# Side-chain replacements in a nanobody against a putative quinol monooxygenase

The target is a putative quinol monooxygenase from Plasticicumulans sp.

Target sequence: MLTVIARIEARPEFAACLKQAMLALLAPTRAEPGCLAYELLESSDDPALIFFHERWADRDALEAHWQSAHLLAYRDATKGWIDRRELTVLRPVEP

Starting nanobody, numbered sequentially along the chain: QVQLVESGGGSVQAGGSLRLSCVASGDTLSGYIMGWFRQAPGKEREGVAALDVSEGKAYYADSVKGRFTVSLDNAKNTVYLQMNSLKPEDTALYYCAAFRFLSTDGLYILTGNYWGQGTQVTVSA

Structure prediction before any mutation:
């Protein structure tokens, strides 16, 4: 099981347009095989600081997601509205 | 299938005006967000203006607020970018884009992503 945190710094003046495109990702992504959770979150202090918090069954599911038509279309549509994006793939710490 | 053709670019002195046009064919623009983007040499493409057609709401980069206006002529299926008080920093290749969103059966999805070829704007000091 993998956790993914995607940190997105929107250009503030386009944050509303960007969030519309981000919201359009939720249903198709949640329907993907191996998607366990997919949440869109924003900072309570900065509406231009936005996060996806994701859980995936395995690496194969995550890699299939990265090649999905809906994600690729989203990336192409929104790249001009984003200042910075940082993705972190995580696993549980085991004792 | 949507095709977008930009026109209206050219050379102008600082302080001048230009109006860019983006003629859309293949669909009506209801349910679209229309965007204007620009890319200067050596820089990443950036958003300049956007229009949520259904809501009639416009968005502008801070660098162009008060100088640029985005508008739609439904009869001509054409989006405009009126650019006033142009500065040398506005020199770039300008692109029109169309993003189709669909809400059906409780689903909200992006179903289309279309780009024009670009039109050059050059502003001399």
């Amino acid at each position: 099981m993998l956790t993914v945190i995607a940190r997105i710094e929107a250009r503030p003046e386009f944050a509303a347009c960007l969030k519309q495109a981000m919201l359009a990702l939720l249903a198709p992504t949640r329907a993907e095989p191996g998607c366990l959770a997919y949440e869109l979150l924003e900072s309570s202090d900065d509406p231009a600081l936005i996060f996806f918090h994701e859980r995936w069954a395995d690496r194969d599911a995550l890699e299939a997601h990265w090649q999905s038509a809906h994600l690729l279309a989203y990336r192409d549509a929104t790249k001009g509205w984003i200042d910075r994006r940082e993705l972190t793939v995580l696993r549980p710490v085991e004792p | 299938q949507v095709q977008l053709v930009e026109s209206g670019g050219g050379s102008v002195q600082a302080g001048g005006s230009l109006r860019l046009s983006c003629v859309a064919s293949g669909d009506t623009l209801s349910g679209y967000i229309m965007g204007w983007f620009r890319q200067a040499p050596g820089k990443e493409r950036e958003g300049v203006a956007a229009l949520d057609v259904s809501e009639g709401k416009a968005y502008y980069a801070d660098s162009v607020k008060g100088r640029f206006t985005v508008s739609l002529d439904n009869a001509k299926n054409t989006v405009y970018l009126q650019m006033n008080s142009l500065k040398p920093e506005d020199t770039a290749l300008y692109y029109c884009a169309a993003f189709r969103f669909l809400s059906t059966d409780g689903l909200y999805i992006l179903t289309g992503n279309y780009w024009g070829q670009g039109t050059q704007v050059t502003v001399s000091a």

All structures and binding effects described here are computed predictions, not measurements.

## Candidate 1: I109->L

I109, in the binder's CDR3 loop, rests against P28 in a target helix. The predicted verdict on I109->L is a gain, and this candidate becomes the running best.

Leucine meets the same proline, while the binder's L110 loses its contact with target A73. Moving the side-chain branch away from the backbone may ease the loop's fit, but the contacts alone do not explain the gain.

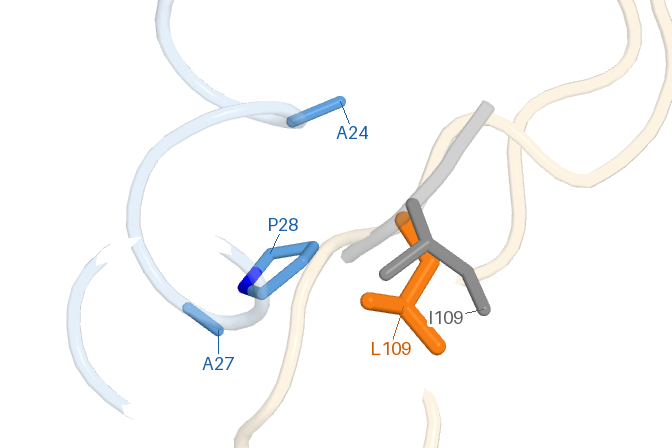
I109->L beside target A24, A27 and P28, with the old side chain gray, the new one orange and target residues blue. The close-ups each come from a single predicted structure, whose polar contacts are dashed; the description keeps to bonds found in a majority of the models.

## Candidate 2: Y108->F + L109->T

In CDR3, Y108 hydrogen-bonds to target Q20 and lies against Q20, L23 and A24, while L109 touches target P28. Given these replacements, the variant is expected to fall far short of the running best in binding.

No reliable bound pose emerges. Phenylalanine lacks the tyrosine hydroxyl, and threonine brings polarity and a branch next to the backbone. Either change could be responsible, and neither is kept.

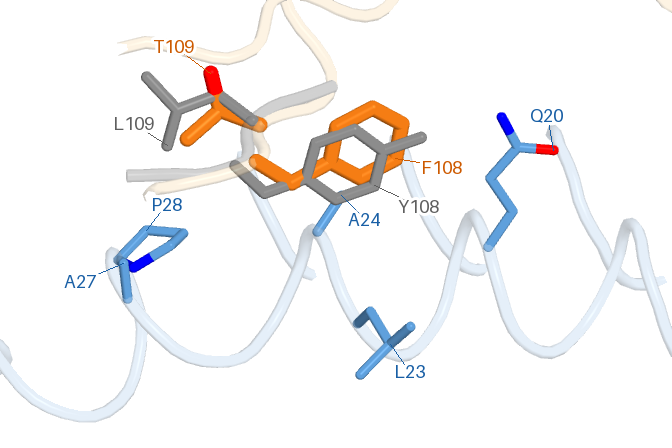
Y108->F + L109->T with target Q20, L23, A24, A27 and P28.

## Candidate 3: L107->D + N113->V

The binder's L107 touches target A27, and N113, further along CDR3, hydrogen-bonds to the backbone of target A73. Applied together, the replacements yield a binder predicted to be tighter, and both are carried forward.

Aspartate still touches A27. Valine gives up the hydrogen bond and settles against target A73 and A77. A small nonpolar side chain plausibly suits these alanines, one helical turn apart, although the gain cannot be assigned to either replacement alone.

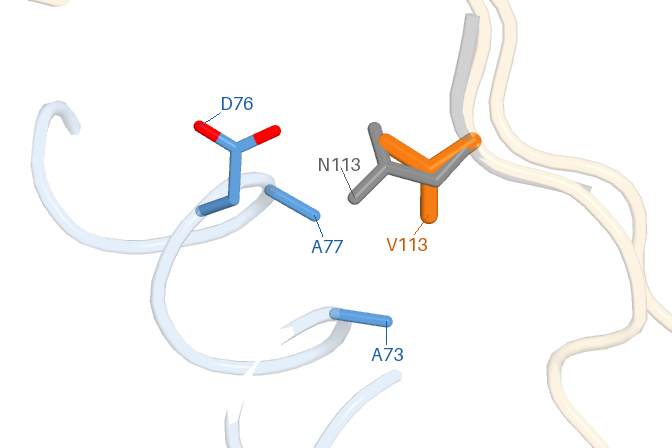
N113->V with target A73, D76 and A77.

## Candidate 4: L109->A

This replacement shortens the CDR3 leucine that lies against target P28. The takeaway is that predicted binding holds about steady, and the running best retains leucine.

Alanine only grazes target A24 and P28. Close packing on the proline therefore seems to contribute little, which fits the idea that leucine's advantage over isoleucine lies in the shape of the loop.

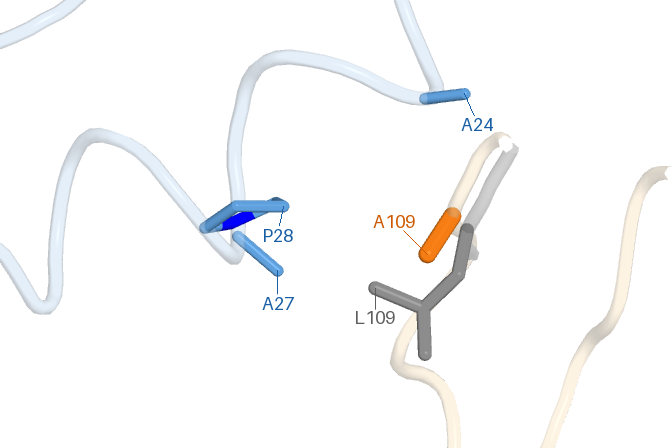
L109->A with target A24, A27 and P28.

## Candidate 5: A50->I + F99->Q

A50 in CDR2 touches F14 in a target loop, and F99 in CDR3 lies against target A77 and W81. The computed outcome is a binder likely far looser than the running best, so the pair is dropped.

The variant cannot be placed on the target with confidence. Isoleucine may crowd F14, or glutamine may be too polar for the surface around W81. The two effects are not separated here.

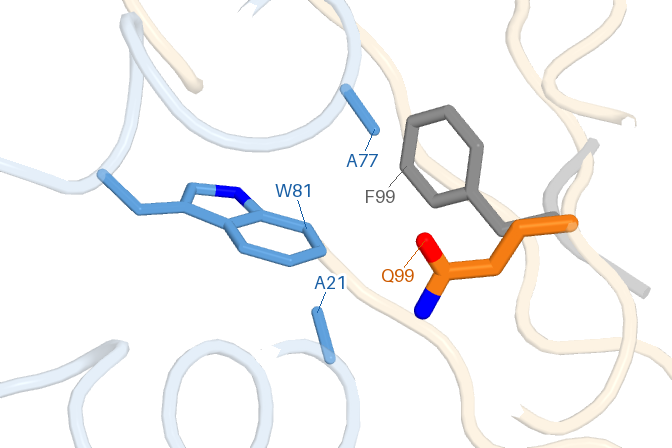
F99->Q, laid onto the earlier design's pose, with target A21, A77 and W81.

## Candidate 6: F101->V + L109->I

F101 in CDR3 covers target Q20, A21 and A24, and the binder's L109 meets target P28. Taken as a whole, this variant may well bind far less tightly than the running best, according to the prediction, and it is set aside.

Its bound arrangement is uncertain. Position 109 returns to the less favored starting residue, and valine probably cannot span the stretch of helix that the ring covers. Both may contribute.

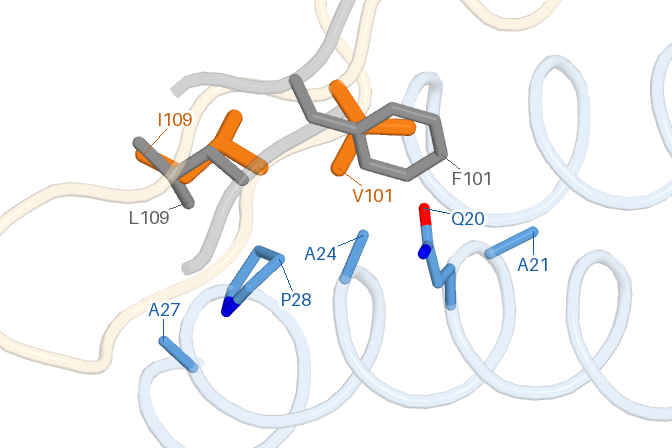
F101->V + L109->I with target Q20, A21, A24, A27 and P28.

## Candidate 7: F101->L

Here only the binder's ring over target Q20, A21 and A24 is replaced. The predicted verdict is a large loss, and phenylalanine stays.

Leucine merely brushes Q20 and A24. Elsewhere, binder D107 leaves target A27 and binder Y108 loses its hydrogen bond to Q20, while binder L110 gains a contact with target Y74. Nonpolar character alone appears insufficient: a broad, flat ring may be needed to cover the alanines and position the rest of CDR3.

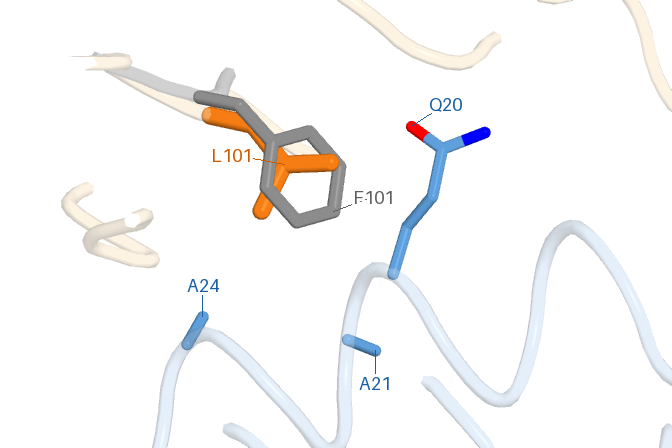
F101->L with target Q20, A21 and A24.

## Candidate 8: Y108->I

The binder's Y108 combines a hydrogen bond to target Q20 with packing against Q20, L23 and A24. Y108->I, applied to this binder, yields tighter predicted binding and becomes part of the running best.

Isoleucine keeps only the L23 and A24 contacts, so the hydrogen bond is dispensable in this setting. A compact aliphatic side chain may fit that nonpolar patch better than the long aromatic one.

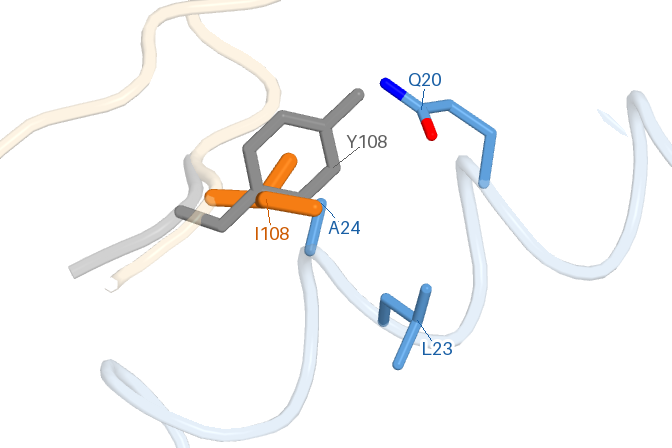
Y108->I with target Q20, L23 and A24.

## Candidate 9: D107->N + V113->T

In CDR3, D107 touches target A27, and V113 bridges target A73 and A77. Given these two replacements, the variant is expected to fall short of the running best in binding, and it is not kept.

Asparagine makes only a glancing contact with A27, and threonine retains A73 but not A77. Threonine is shaped like valine with a hydroxyl in place of a methyl, so lost nonpolar contact is a plausible cause. Removing the charge at 107 could also matter.

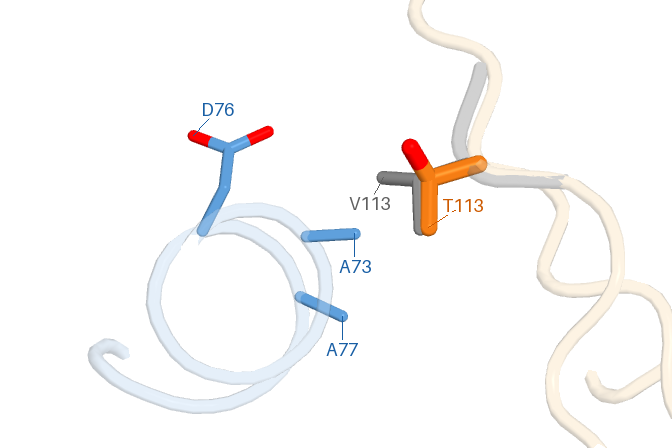
V113->T with target A73, D76 and A77.

## Candidate 10: I33->E + Y59->N

I33 in CDR1 sits among target C17, Q20 and W81, while Y59 in CDR2 covers target F14, A16 and C17. The takeaway for this pair is that predicted binding deteriorates sharply, leaving the running best unchanged.

No dependable complex is predicted. Glutamate would bring a charge into largely nonpolar surroundings, and asparagine would remove a broad aromatic surface. Either might be enough to disrupt the fit.

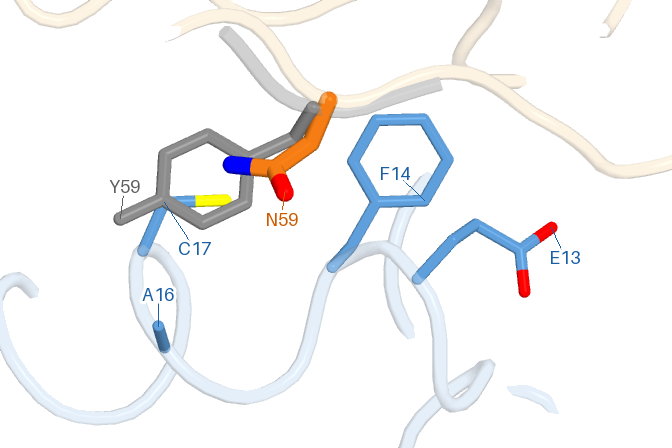
Y59->N with target E13, F14, A16 and C17.

## Candidate 11: I108->Q

The binder's I108 rests on target L23 and A24. With glutamine there, the modelled outcome is a binder likely looser than the running best, so isoleucine stays.

Glutamine touches A24 but not L23. Binder I33 also loses target Q20, and the framework's R45 no longer sits near the like charge of target K79. Any relief from that repulsion is not enough, probably because a polar amide is a poor partner for the target's leucine.

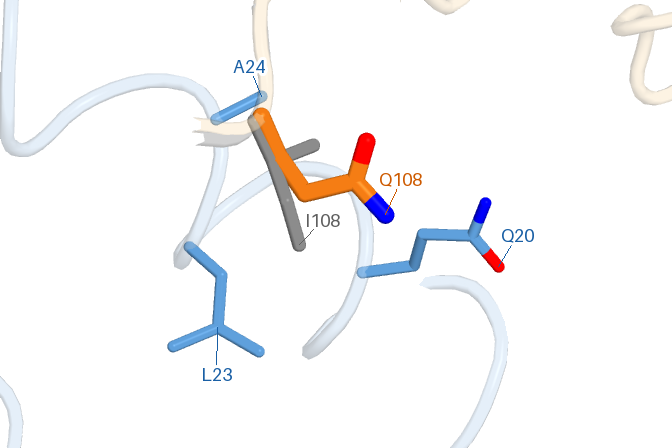
I108->Q with target Q20, L23 and A24.

## Candidate 12: F101->I

Isoleucine takes the place of the CDR3 ring that spans target Q20, A21 and A24. Taken alone, this replacement may well leave binding far weaker than in the running best, as modelled, and it is discarded.

The new side chain makes no consistent contact with the target. As with leucine, an aliphatic group seems to lack the reach and flat face that this part of the helix calls for.

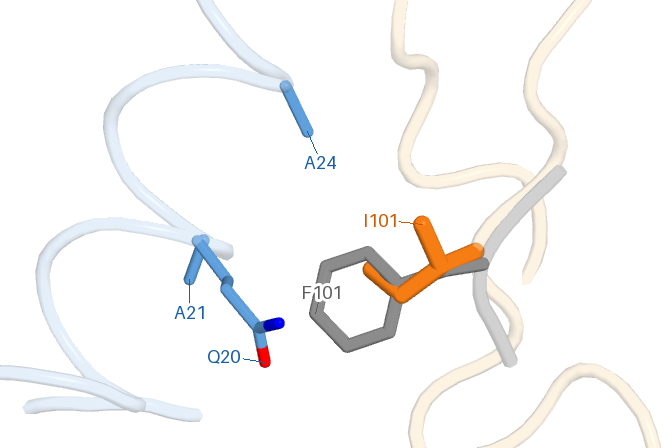
F101->I with target Q20, A21 and A24.

## Candidate 13: I108->N

A short amide replaces the binder's isoleucine against target L23 and A24. The predicted verdict is a loss, and the running best stands.

Asparagine only skims target Q20 and A24, and binder I33 loses its contact with target C17. Both amides tried at 108 give up L23, which supports the inference that nonpolar packing on this leucine matters.

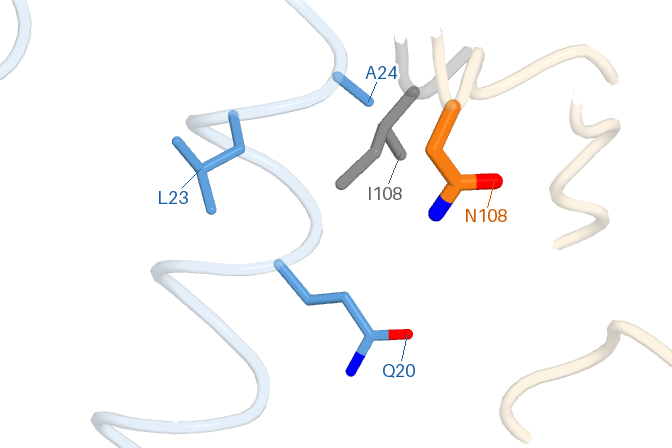
I108->N with target Q20, L23 and A24.

## Candidate 14: I108->G

This replacement removes the CDR3 side chain that meets target L23 and A24. Given I108->G, the variant is expected to fall far below the running best in binding, and it is not carried forward.

The prediction settles on no trustworthy pose. Glycine offers no side chain for packing and also frees the backbone, so a more flexible loop may explain why it costs more than either amide.

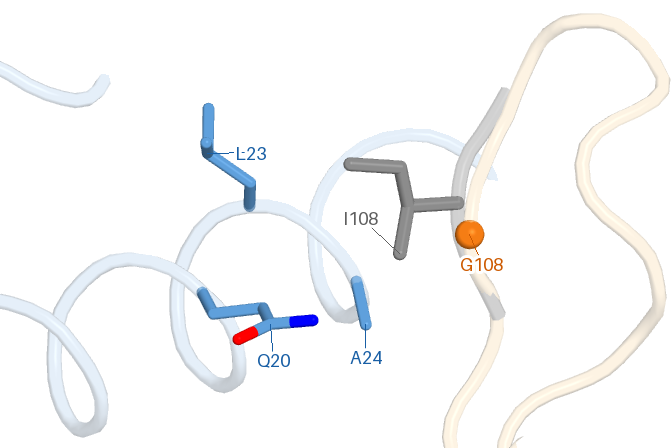
I108->G with target Q20, L23 and A24.

## Candidate 15: F99->L

The binder's F99 lies against target A77 and W81. F99->L, applied to the running best, yields a binder predicted to be roughly equivalent, and phenylalanine is retained.

Leucine preserves both contacts. Unlike position 101, this site appears to need nonpolar bulk without requiring a ring, even beside a tryptophan.

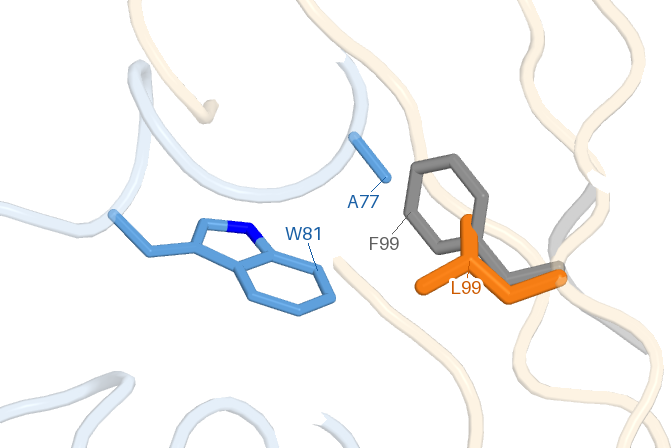
F99->L with target A77 and W81.

## Candidate 16: D107->I

D107 in CDR3 touches target A27, and isoleucine exchanges its charge for hydrocarbon. The takeaway is that computed binding stays about level, so aspartate remains.

Isoleucine scarcely reaches A27. Neither the charge nor that contact seems essential, which hints that position 113 matters more in candidates 3 and 9, although it is not changed alone in either.

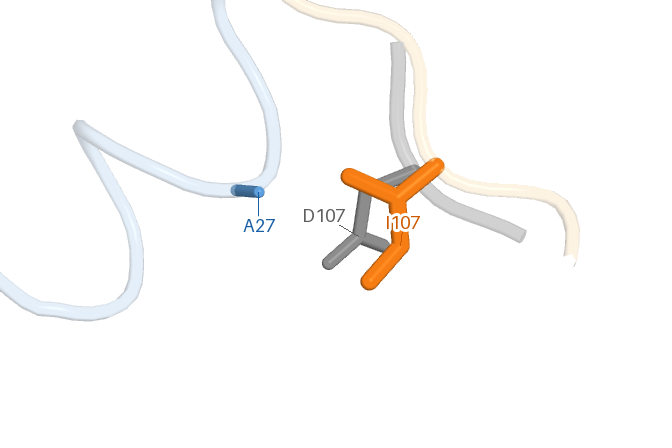
D107->I with target A27.

## Candidate 17: I33->F

I33 in CDR1 contacts target C17, Q20 and W81. With phenylalanine there, the predicted outcome is a binder likely much looser than the running best, and the replacement is dropped.

No convincing bound structure results, so there are no new contacts to interpret. Because the side chain remains nonpolar, size or shape is the likelier problem: the ring may not fit between these target residues.

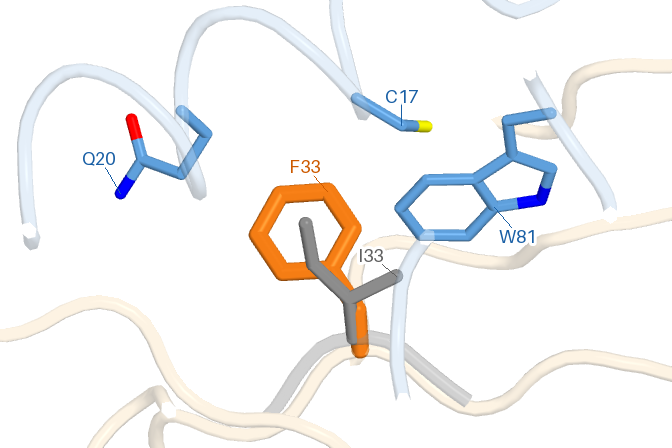
I33->F, laid onto the earlier design's pose, with target C17, Q20 and W81.

## Candidate 18: A50->T

A50 in CDR2 presents its methyl group to target F14. Taken alone, A50->T may well bind far less tightly than the running best, by the computed estimate, and alanine stays.

Threonine touches both F14 and W81 of the target, and binder L110 regains target A73. However, binder I33 loses target Q20 and binder Y59 loses target C17. The larger, more polar side chain may wedge its neighbors out of place, so an added contact need not mean a better fit.

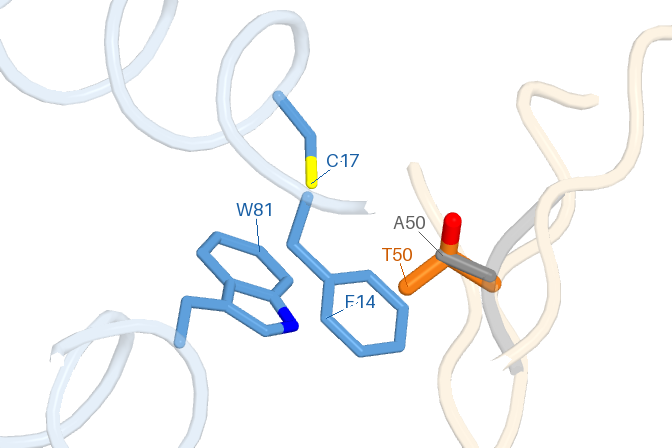
A50->T with target F14, C17 and W81.

## Candidate 19: F101->L

Leucine again replaces the binder's ring on target Q20, A21 and A24, now with isoleucine at 108. The predicted verdict is a loss, and F101 is kept.

Leucine once more makes only faint contact with Q20 and A24. Binder I33 loses Q20, while binder R45 gains a hydrogen bond to the backbone of target D76. The penalty is milder than in candidate 7, but the ring's coverage appears useful in both backgrounds.

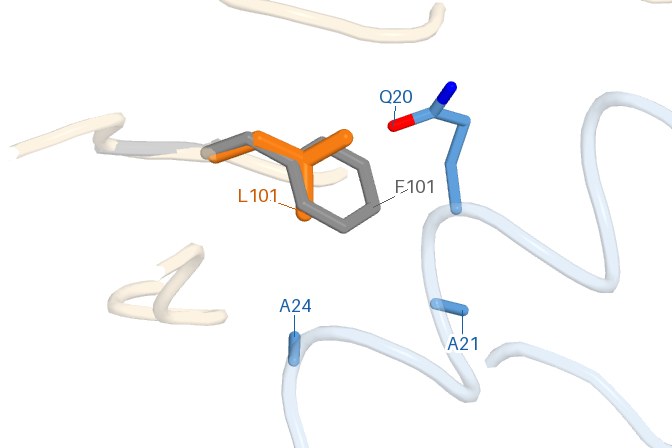
F101->L with target Q20, A21 and A24.

## The best design: L107->D + Y108->I + I109->L + N113->V

Candidate 8 is the best overall, combining its replacement with those of candidates 1 and 3. It is predicted to bind far better than the starting nanobody, and its interface is modelled with confidence.

Final sequence: QVQLVESGGGSVQAGGSLRLSCVASGDTLSGYIMGWFRQAPGKEREGVAALDVSEGKAYYADSVKGRFTVSLDNAKNTVYLQMNSLKPEDTALYYCAAFRFLSTDGDILLTGVYWGQGTQVTVSA

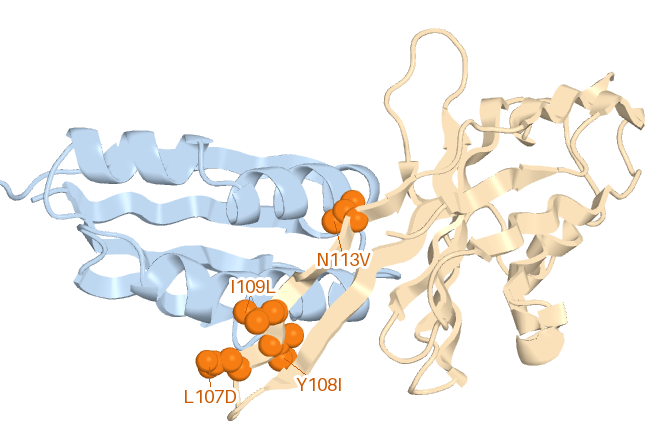
The whole final complex, with the target pale blue, the binder pale orange and the side chains that differ from the start as orange spheres.

## What this target wants from a binder

The predictions favor closely fitted nonpolar side chains on the target's alanine-rich helices. In CDR3, that means phenylalanine at 101 over target Q20, A21 and A24, and isoleucine at 108 against target L23 and A24. Either phenylalanine or leucine serves at 99, beside target A77 and W81. Valine at 113 appears to suit target A73 and A77, though the evidence comes from paired replacements. Binder positions 107 and 109 are more tolerant: aspartate and isoleucine fare alike at 107, and alanine matches leucine at 109, where isoleucine is less favored.

Around target F14, C17 and W81, the predictions favor keeping the binder's I33 and small A50. Its Y59 also covers this region but is replaced only in a pair. The framework contacts remain untested, including F37 against target G80 and W81, the hydrogen bond from W115 to target D76, and the like charges of R45 and D62 near target K79 and E13.

The changes to avoid, as modelled, are aliphatic substitutes for the ring at binder position 101, amides or glycine at 108, and added bulk at 33 or 50.